# Side-chain changes in a minibinder against a DUF3301 domain-containing protein

The target was a bacterial DUF3301 domain-containing protein.

Target sequence: MWTEIFVIMLFTVLFLYWQSAQKVKEIALVATQRHCHNMDLQMLDGYVAHTGISLKKDMAGQWHIARVYNFEFSATGAERYNARIVMLGRRVESIQLEPHRF

Starting minibinder sequence: SDEEDRRAYEELLAELAARLKELAMEVHRRKEEEGSSEEVKRELLERGEEKEREMEEMIDRSDLPEGYRRNLRLDLRFNMYVIRDRIED

Predicted structure:
């Protein structure tokens, strides 16, 4: 009985963590699409890929889960740029371009 | 020379990232202390434009190949949109 309750609680916690991660991914996708649109850039493949997770303090000194997602875009349609969007909790912290090899 | 260029790129990128962080901290501090009135937002937007021009000039003055400079300009533009979003929020 107690073992079954513990297992259910563990899966519930894991599900809530997974659900939170999916929400952050959705926010990151919308943000990258909006920024690419505002910059007249074409976002490729229409998705972001989770590439990293850590803990980081915000500007108020509070700890948050920081999640890093990769996305690709093109300025002319003939090349690919790789970029990372860093999410701090549910907010966009920064966007970092990977060096383009020429 | 390619390794030297990459190292110079990483150094300039780190300097720009530090300046962007300082600007973001200034935006946060000003909104905490003075609120989010339309005048405060306008002043912060003007401050951001000034800082953006300074960073664009740093990129233009660099001896990096044009490909690296283009990458830095795009990185700057993305992060300035993030900062402007914070100002308007």
């Amino acid at each position: 009985m107690w073992t079954e309750i513990f297992v259910i609680m563990l899966f519930t916690v894991l599900f809530l963590y997974w659900q939170s991660a999916q929400k952050v991914k959705e926010i990151a996708l919308v943000a990258t699409q909006r920024h690419c649109h505002n910059m007249d850039l074409q976002m490729l493949d229409g998705y972001v890929a989770h590439t990293g997770i850590s803990l980081k303090k915000d500007m108020a000194g509070q700890w948050h889960i920081a999640r890093v997602y990769n996305f690709e875009f093109s300025a002319t349609g003939a090349e690919r740029y790789n970029a990372r969007i860093v999410m701090l909790g549910r907010r966009v912290e920064s966007i970092q371009l990977e060096p383009h090899r020429f | 020379s390619d390794e030297e260029d990459r190292r110079a790129y990483e150094e300039l990128l780190a300097e720009l990232a530090a300046r962007l962080k300082e600007l973001a901290m200034e935006v946060h501090r000003r909104k905490e202390e003075e609120g989010s009135s339309e005048e405060v937002k306008r002043e912060l937007l003007e401050r951001g434009e000034e800082k953006e021009r300074e960073m664009e000039e740093m990129i233009d003055r660099s001896d990096l190949p044009e490909g690296y400079r283009r990458n830095l300009r795009l990185d700057l533009r993305f992060n300035m949109y993030v900062i402007r979003d914070r100002i308007e929020d």

All binding outcomes were computed from predicted structures, and nothing was measured.

## 1. Met25 to Gln

Changing Met25 to Gln in the binder's first helix left predicted affinity about level with that of the starting design, which remained the reference. Methionine only grazed target Met59, and glutamine did the same. With so little contact, the difference between a hydrophobic side chain and a polar one of similar length probably mattered little.

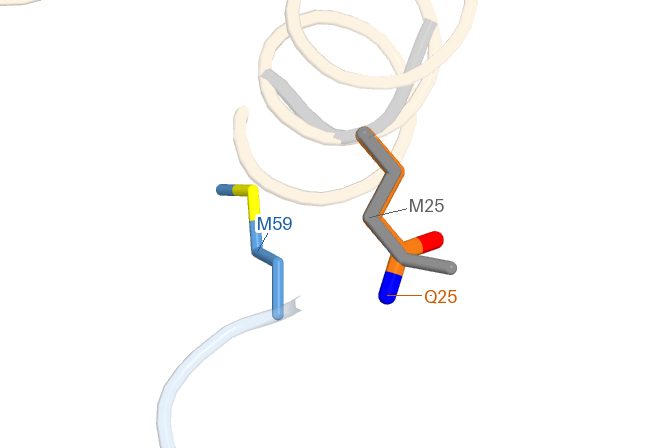
Met25 to Gln beside target Met59, with the old side chain in gray, the new one in orange and the target in blue. Dashes in these pictures mark polar contacts in a single prediction; the text follows the consensus of the predictions, so the two can differ.

## 2. Tyr81 to Gly

When binder Tyr81, in the third helix, was changed to Gly, predicted affinity rose sharply. The tyrosine had rested against target His35, Asn38 and Met39 and formed a hydrogen bond to the Asn38 backbone. Glycine retained only a slight contact with His35, but binder Asp85, one turn along the helix, gained a hydrogen bond to that histidine.

Glycine usually destabilizes a helix, so the gain suggested that the bulky ring, despite its contacts, had kept the binder from settling well against the target. This variant became the reference.

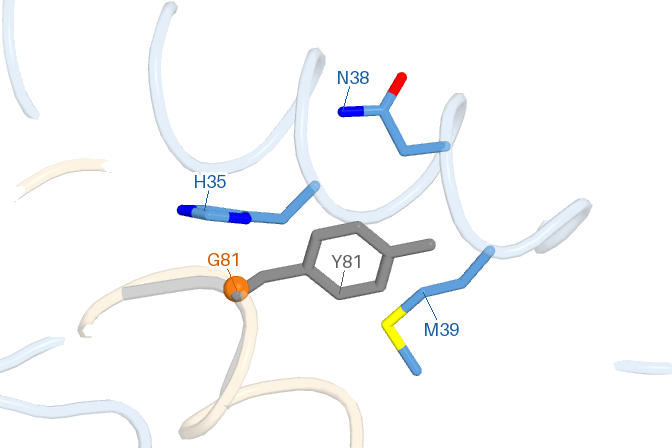
Binder Tyr81 to Gly, with target His35, Asn38 and Met39.

## 3. Asp75 to Ile

The change of Asp75 to Ile, in the binder's third helix, was predicted to be severely damaging and was not kept. Aspartate had formed a hydrogen bond to the backbone of target Leu97, which a hydrocarbon side chain cannot do. The variant could not be placed reliably on the target, however, so it was unclear whether the missing bond, the shape of isoleucine or something else was responsible.

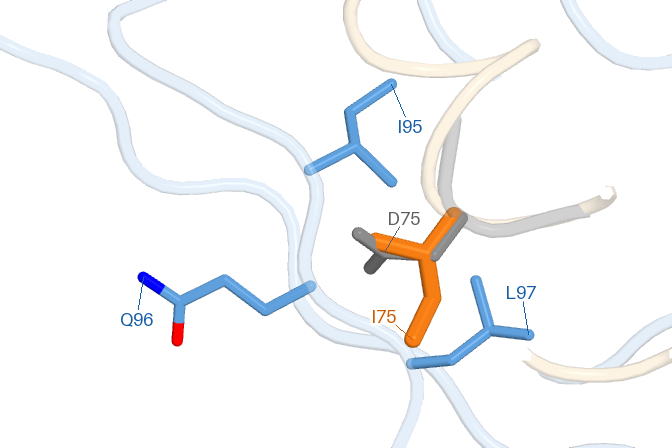
Asp75 to Ile, laid onto the earlier design's pose, with target Ile95, Gln96 and Leu97.

## 4. Phe78 to Ile

Predicted affinity fell steeply when binder Phe78 was changed to Ile, and the reference stood. From the middle of the third helix, the ring had reached into a largely hydrophobic pocket lined by target His35, Cys36, Met39, Leu41, Phe71, Phe73, Ile95 and Leu97. With isoleucine, no dependable binding arrangement emerged. Hydrophobicity alone was apparently insufficient, perhaps because a shorter, branched side chain could not fill the space occupied by a flat aromatic ring.

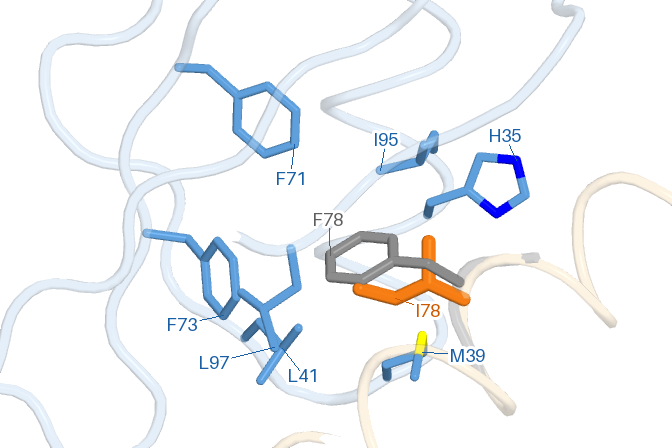
Phe78 to Ile among target His35, Met39, Leu41, Phe71, Phe73, Ile95 and Leu97.

## 5. Asn71 to Asp, Asp75 to Met and Asn79 to Gln

This variant combined Asn71 to Asp, Asp75 to Met and Asn79 to Gln along the binder's third helix, and the modelled interface deteriorated greatly. In the reference, Asn71 lay against target Leu97 and Phe102, while Asp75 and Asn79 formed hydrogen bonds to the target backbone at Leu97 and Ile95, respectively.

Short polar side chains suit the exposed backbone of a strand, and altering their reach and chemistry may have disrupted that match. The variant's position on the target was uncertain, and no single change could be blamed. All three were discarded.

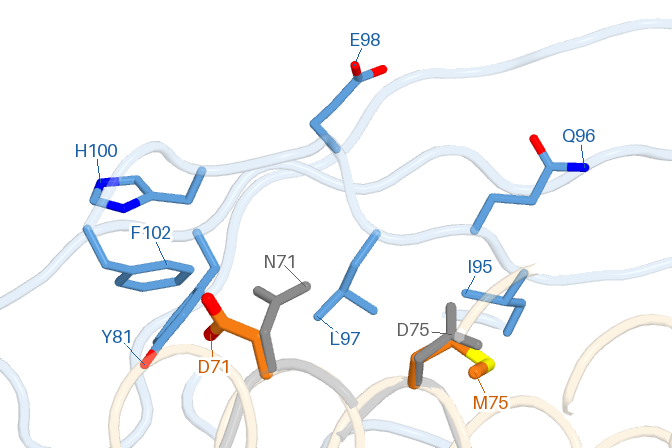
Asn71 to Asp and Asp75 to Met, overlaid on the earlier design's pose, with target residues including Ile95, Leu97 and Phe102.

## 6. Asp85 to Glu

Lengthening binder Asp85 to Glu, late in the third helix, was predicted to be tolerated, without a gain that would replace the reference. Glutamate preserved both the salt bridge to target Arg34 and the hydrogen bond to target His35, suggesting that either acid could serve here. It also leaned against His35, and binder Arg86 gained a salt bridge to target Glu93, but these additions brought no evident benefit.

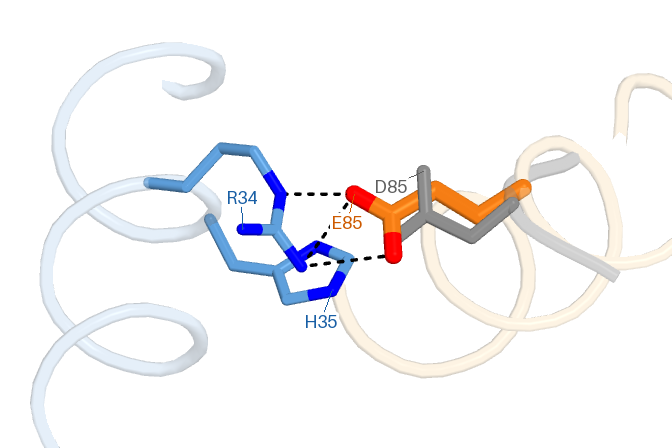
Asp85 to Glu, with target Arg34 and His35.

## 7. Gly67 to Met, Arg70 to Glu and Arg86 to Leu

Together, Gly67 to Met, Arg70 to Glu and Arg86 to Leu in the binder's third helix caused a large fall in predicted affinity, and none was retained. Gly67 and Arg70 had made only glancing contact with target Phe102 and target Tyr81, respectively. Arg86 had formed a hydrogen bond to the backbone of target Val92, while lying near the like charge of target Arg91.

The variant had no reliably modelled binding position. Added bulk, altered charge and the loss of a hydrogen bond donor were all possible causes, and they could not be separated.

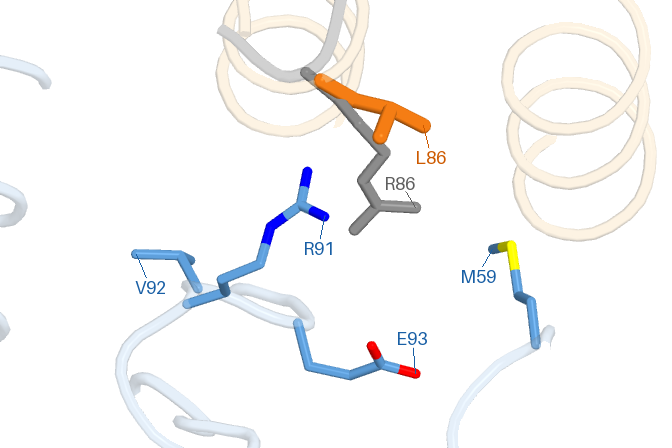
Arg86 to Leu, superimposed on the earlier design's pose, with target Met59, Arg91, Val92 and Glu93.

## 8. Ala17 to Arg

The modelled interface improved when Ala17, in the binder's first helix, was changed to Arg. Alanine had made no consistent contact with the target, whereas arginine reached target Gln96 and formed a hydrogen bond to the backbone of target Leu97. Elsewhere, binder Asn71 gained contact with target His100, and binder Arg86 formed a salt bridge with target Glu93.

The long side chain probably helped by letting the first helix engage a strand already held by the third. Arg17 was carried forward with Gly81 in the new reference.

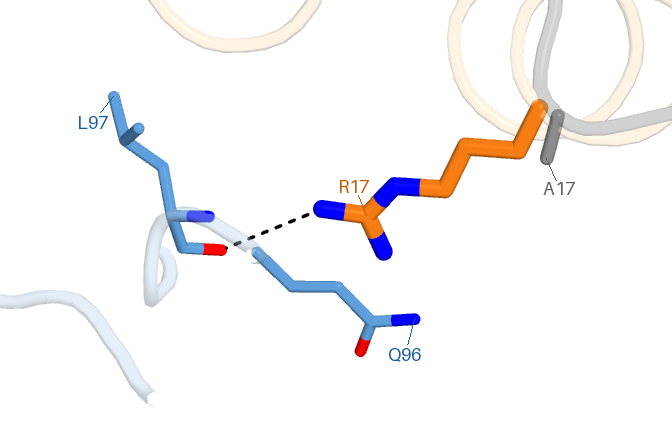
Ala17 to Arg, with target Gln96 and Leu97.

## 9. Leu12 to Met

Predicted affinity was essentially unchanged by Leu12 to Met in the binder's first helix, so leucine stayed. Neither side chain made lasting contact with the target, and the exchange preserved hydrophobic character. The contact between binder Asn71 and target His100 disappeared, which suggested that it contributed little.

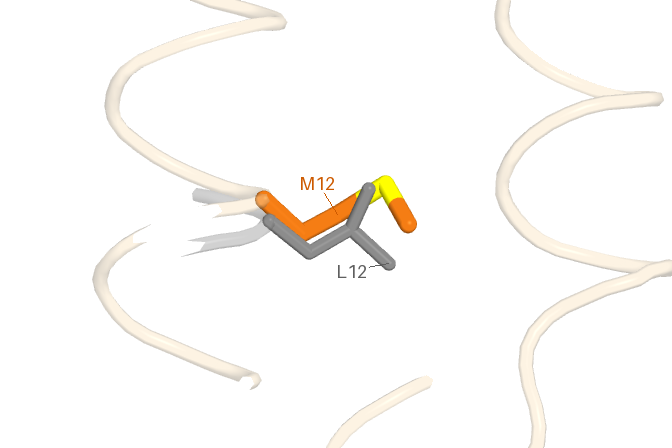
Leu12 to Met, with no target residue near enough to be drawn.

## 10. Arg53 to Ala

Shortening Arg53 to Ala in the binder's second helix was predicted to be neutral, and the reference was kept. Neither residue engaged the target in a sustained way, which probably explained why a long, charged side chain could be removed without consequence.

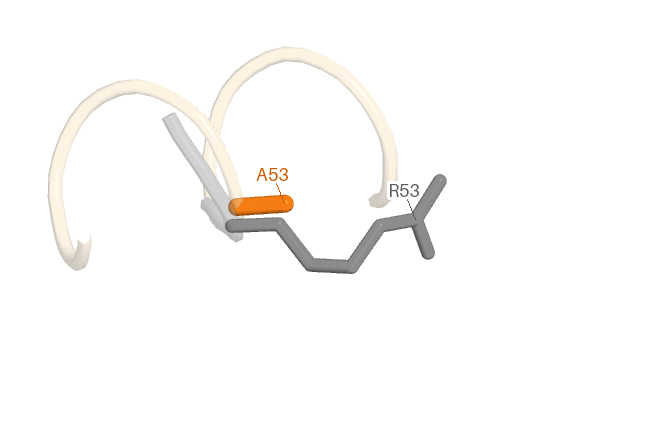
Arg53 to Ala, with no target residue within drawing range.

## 11. His28 to Phe, Asn71 to Tyr and Arg86 to Gln

With His28 to Phe in the binder's first helix, and Asn71 to Tyr and Arg86 to Gln in its third, predicted affinity fell. Phe28 added target Ala60 to the existing contact with target Met59. Tyr71 kept the asparagine's contacts with target Leu97 and His100, extended to target Tyr81, Glu98 and Phe102, and formed a hydrogen bond to the Glu98 backbone. Binder Val82 also gained contact with target Ser94.

Gln86, by contrast, merely brushed target Met59. The arginine's hydrogen bond to target Val92 and salt bridge to target Glu93 were gone, as was its possible repulsion from target Arg91. The lost bonds may have outweighed the wider packing, or tyrosine may have fitted less well than its contacts implied. The variant was set aside with the cause unresolved.

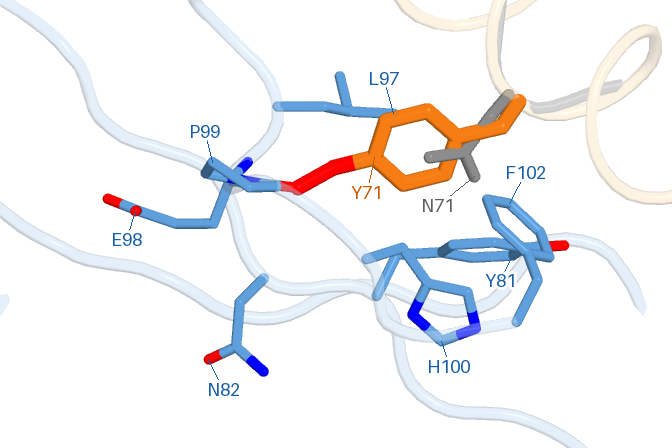
Asn71 to Tyr, with target residues including Tyr81, Leu97, Glu98, His100 and Phe102.

## 12. Arg70 to Val

The modelled interface held steady after Arg70 to Val in the binder's third helix, and the change was not adopted. Both side chains made only marginal contact with target Tyr81. A positive charge therefore seemed unnecessary here, although this did not establish whether the negative charge introduced in variant 7 was acceptable.

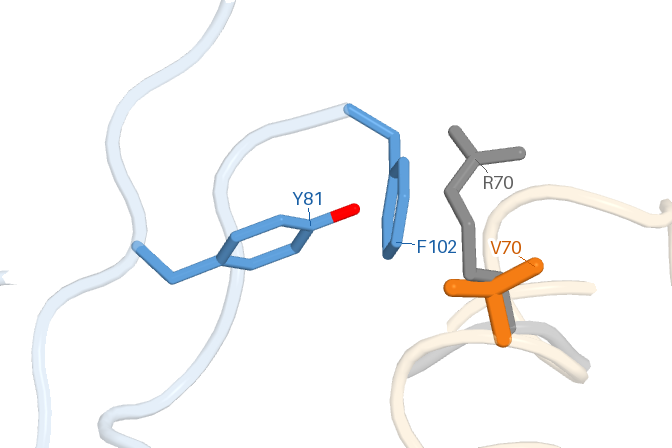
Arg70 to Val, with target Tyr81 and Phe102.

## 13. Leu74 to Ala, Phe78 to Met and Asp85 to Asn

The combination of Leu74 to Ala, Phe78 to Met and Asp85 to Asn in the binder's third helix was predicted to be highly damaging and was dropped. Leu74 had nestled against target Leu41, Phe73, Tyr81 and Leu97, next to the pocket holding binder Phe78, while Asp85 had paired with target Arg34 and His35.

No trustworthy arrangement of the complex was obtained. The changes removed hydrophobic bulk, an aromatic ring and a negative charge at once. The result agreed with the sensitivity of position 78 in variant 4, but any of the three could have contributed.

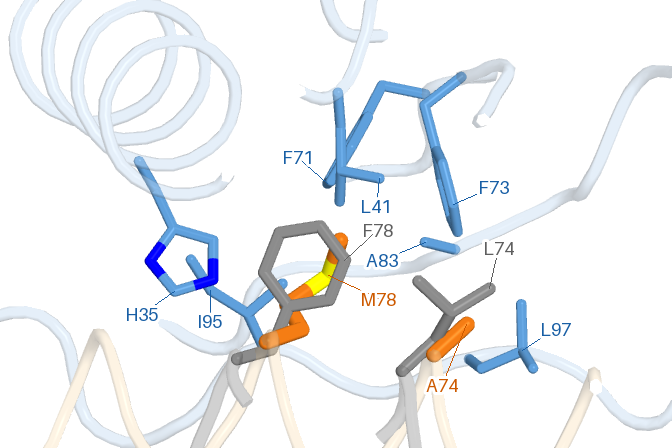
Phe78 to Met and Leu74 to Ala, with target His35, Leu41, Phe71, Phe73, Ala83, Ile95 and Leu97.

## 14. Asp75 to Val

Changing binder Asp75 to Val left predicted affinity about the same, and aspartate remained in the reference. Valine lay against target Leu97 instead of bonding to its backbone. Binder Arg17 lost its contacts with target Gln96 and Leu97, and binder Arg86 lost its salt bridge to target Glu93.

The hydrogen bond from position 75 thus appeared dispensable in this setting, perhaps because hydrophobic packing compensated. The contacts did not explain the contrast with isoleucine in variant 3, which was slightly larger and had been tried in a binder with Ala17.

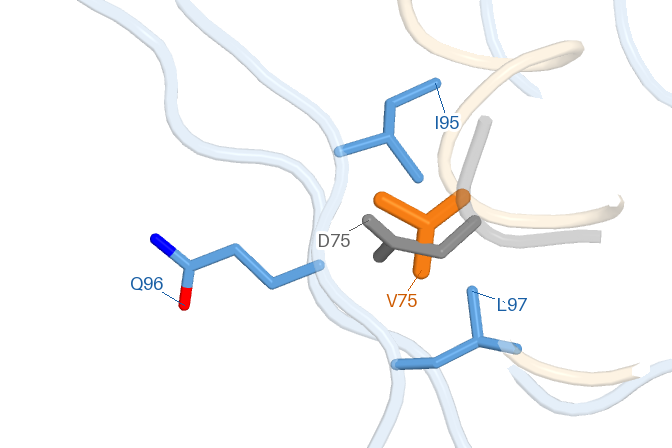
Asp75 to Val, with target Ile95, Gln96 and Leu97.

## 15. Arg77 to Met

Arg77 to Met, in the binder's third helix, was predicted to be tolerated but did not displace the reference. Arginine had both lain against target Met39 and formed a hydrogen bond to its backbone. Methionine kept only the packing, which may have been the more useful part. The contact of binder Asn71 with target His100 and the hydrogen bond from binder Asn79 to target Ile95 also vanished without a clear net cost.

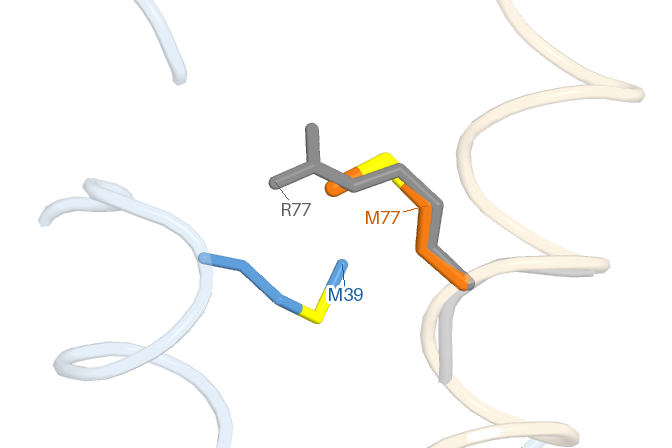
Arg77 to Met beside target Met39.

## 16. His28 to Phe, Leu64 to Val and Asp75 to Glu

Introduced together into the binder, His28 to Phe, Leu64 to Val and Asp75 to Glu were predicted to be advantageous. Phe28 covered Met59 and Ala60 in a target loop, where histidine had met only Met59. Glu75 preserved the hydrogen bond to the backbone of target Leu97 and added contact with target Gln96. Position 64, in a binder loop, had no persistent target contact before or after.

Meanwhile, binder Arg17 lost its hydrogen bond to target Leu97, binder Asn71 its contact with target His100, and binder Arg86 its salt bridge to target Glu93. A more hydrophobic ring and a longer acid were both plausible sources of the gain, but neither was isolated, and Phe28 had also been present in the unfavorable variant 11. All three changes entered the reference.

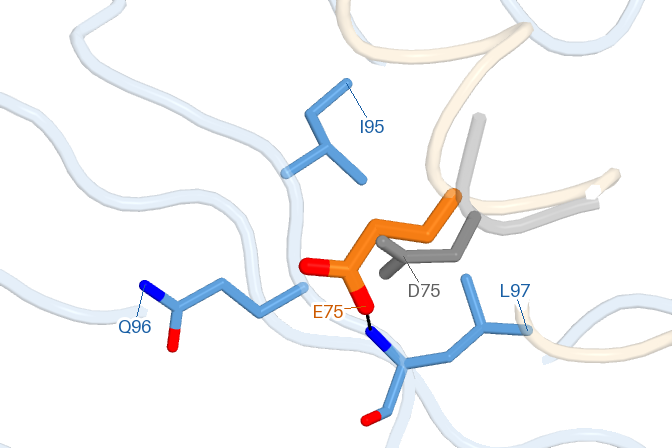
Asp75 to Glu, with target Ile95, Gln96 and Leu97.

## 17. Glu75 to Ile

When binder Glu75 was changed to Ile, the modelled interface deteriorated, and glutamate was retained. Isoleucine touched target Leu97 but gave up the backbone hydrogen bond and the contact with target Gln96. Binder Arg17 also lost contact with Gln96, as did binder Asn71 with Leu97.

Isoleucine had now been disfavored in two backgrounds. Since valine had been tolerated, the difficulty may have involved the extra branched bulk as well as the loss of polarity.

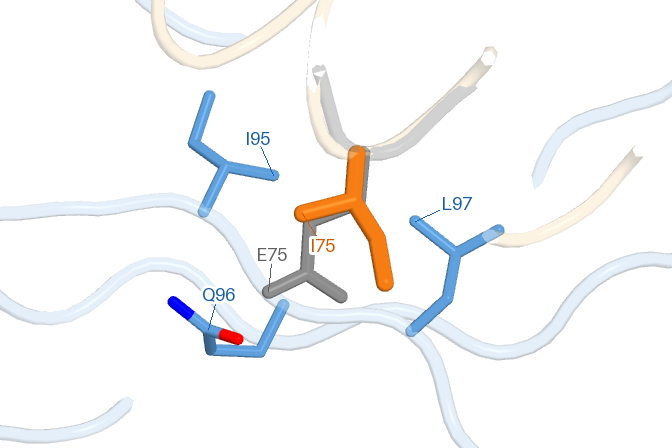
Glu75 to Ile, with target Ile95, Gln96 and Leu97.

## 18. Arg17 to Ala

Returning binder Arg17 to Ala made no appreciable difference to predicted affinity, and the reference kept arginine. Position 17 lost its contact with target Gln96, but binder Tyr9 gained one with target Pro99. Binder Asn71 exchanged its packing against target Leu97 for a hydrogen bond to the backbone of target Glu98.

Arginine had helped in variant 8, but its hydrogen bond to Leu97 had since disappeared. Its value therefore seemed to depend on the surrounding residues.

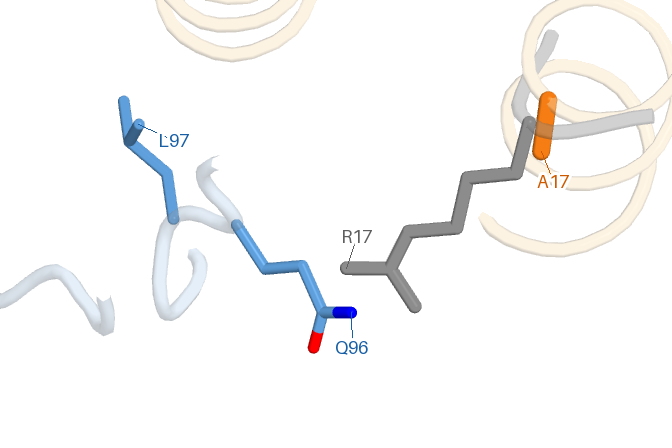
Arg17 to Ala, with target Gln96 and Leu97.

## The final design and the target's predicted preferences

Variant 16 was the best design overall, with a confidently modelled interface and a predicted affinity far above that of the start. It carried Ala17 to Arg, His28 to Phe, Leu64 to Val, Asp75 to Glu and Tyr81 to Gly.

Final minibinder sequence: SDEEDRRAYEELLAELRARLKELAMEVFRRKEEEGSSEEVKRELLERGEEKEREMEEMIDRSDVPEGYRRNLRLELRFNMGVIRDRIED

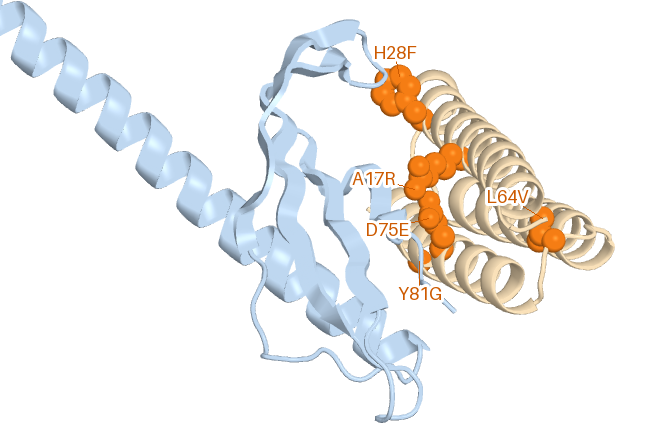
The whole final complex, with the target in pale blue, the binder in pale orange and the side chains that differ from the start as orange spheres.

The predictions favored an interface carried by the binder's third helix. At its center, aromatic Phe78 filled the hydrophobic pocket between the target's helix and strands, flanked by nonpolar Leu74 and Val82, neither of which was changed alone. Binder position 81 fared much better as glycine than as tyrosine, suggesting a need for room near target His35, Asn38 and Met39. At binder position 85, either acid suited target Arg34 and His35.

Along the target strand, binder Glu75 and Asn79 bonded to the backbone of Leu97 and Ile95, although valine at 75 was tolerated in one background. From the binder's first helix, Phe28 met target Met59 and Ala60, while Arg17 offered a benefit that depended on context. Binder positions 12, 25, 53, 70 and 77 each accepted the single change tried.

The predictions argued against isoleucine at binder positions 75 or 78 and against tyrosine at 81. They also disfavored the combined changes that altered the polar row at 71, 75 and 79, removed Arg86, or replaced Leu74, Phe78 and Asp85 together, although the individual costs within those combinations remained unknown.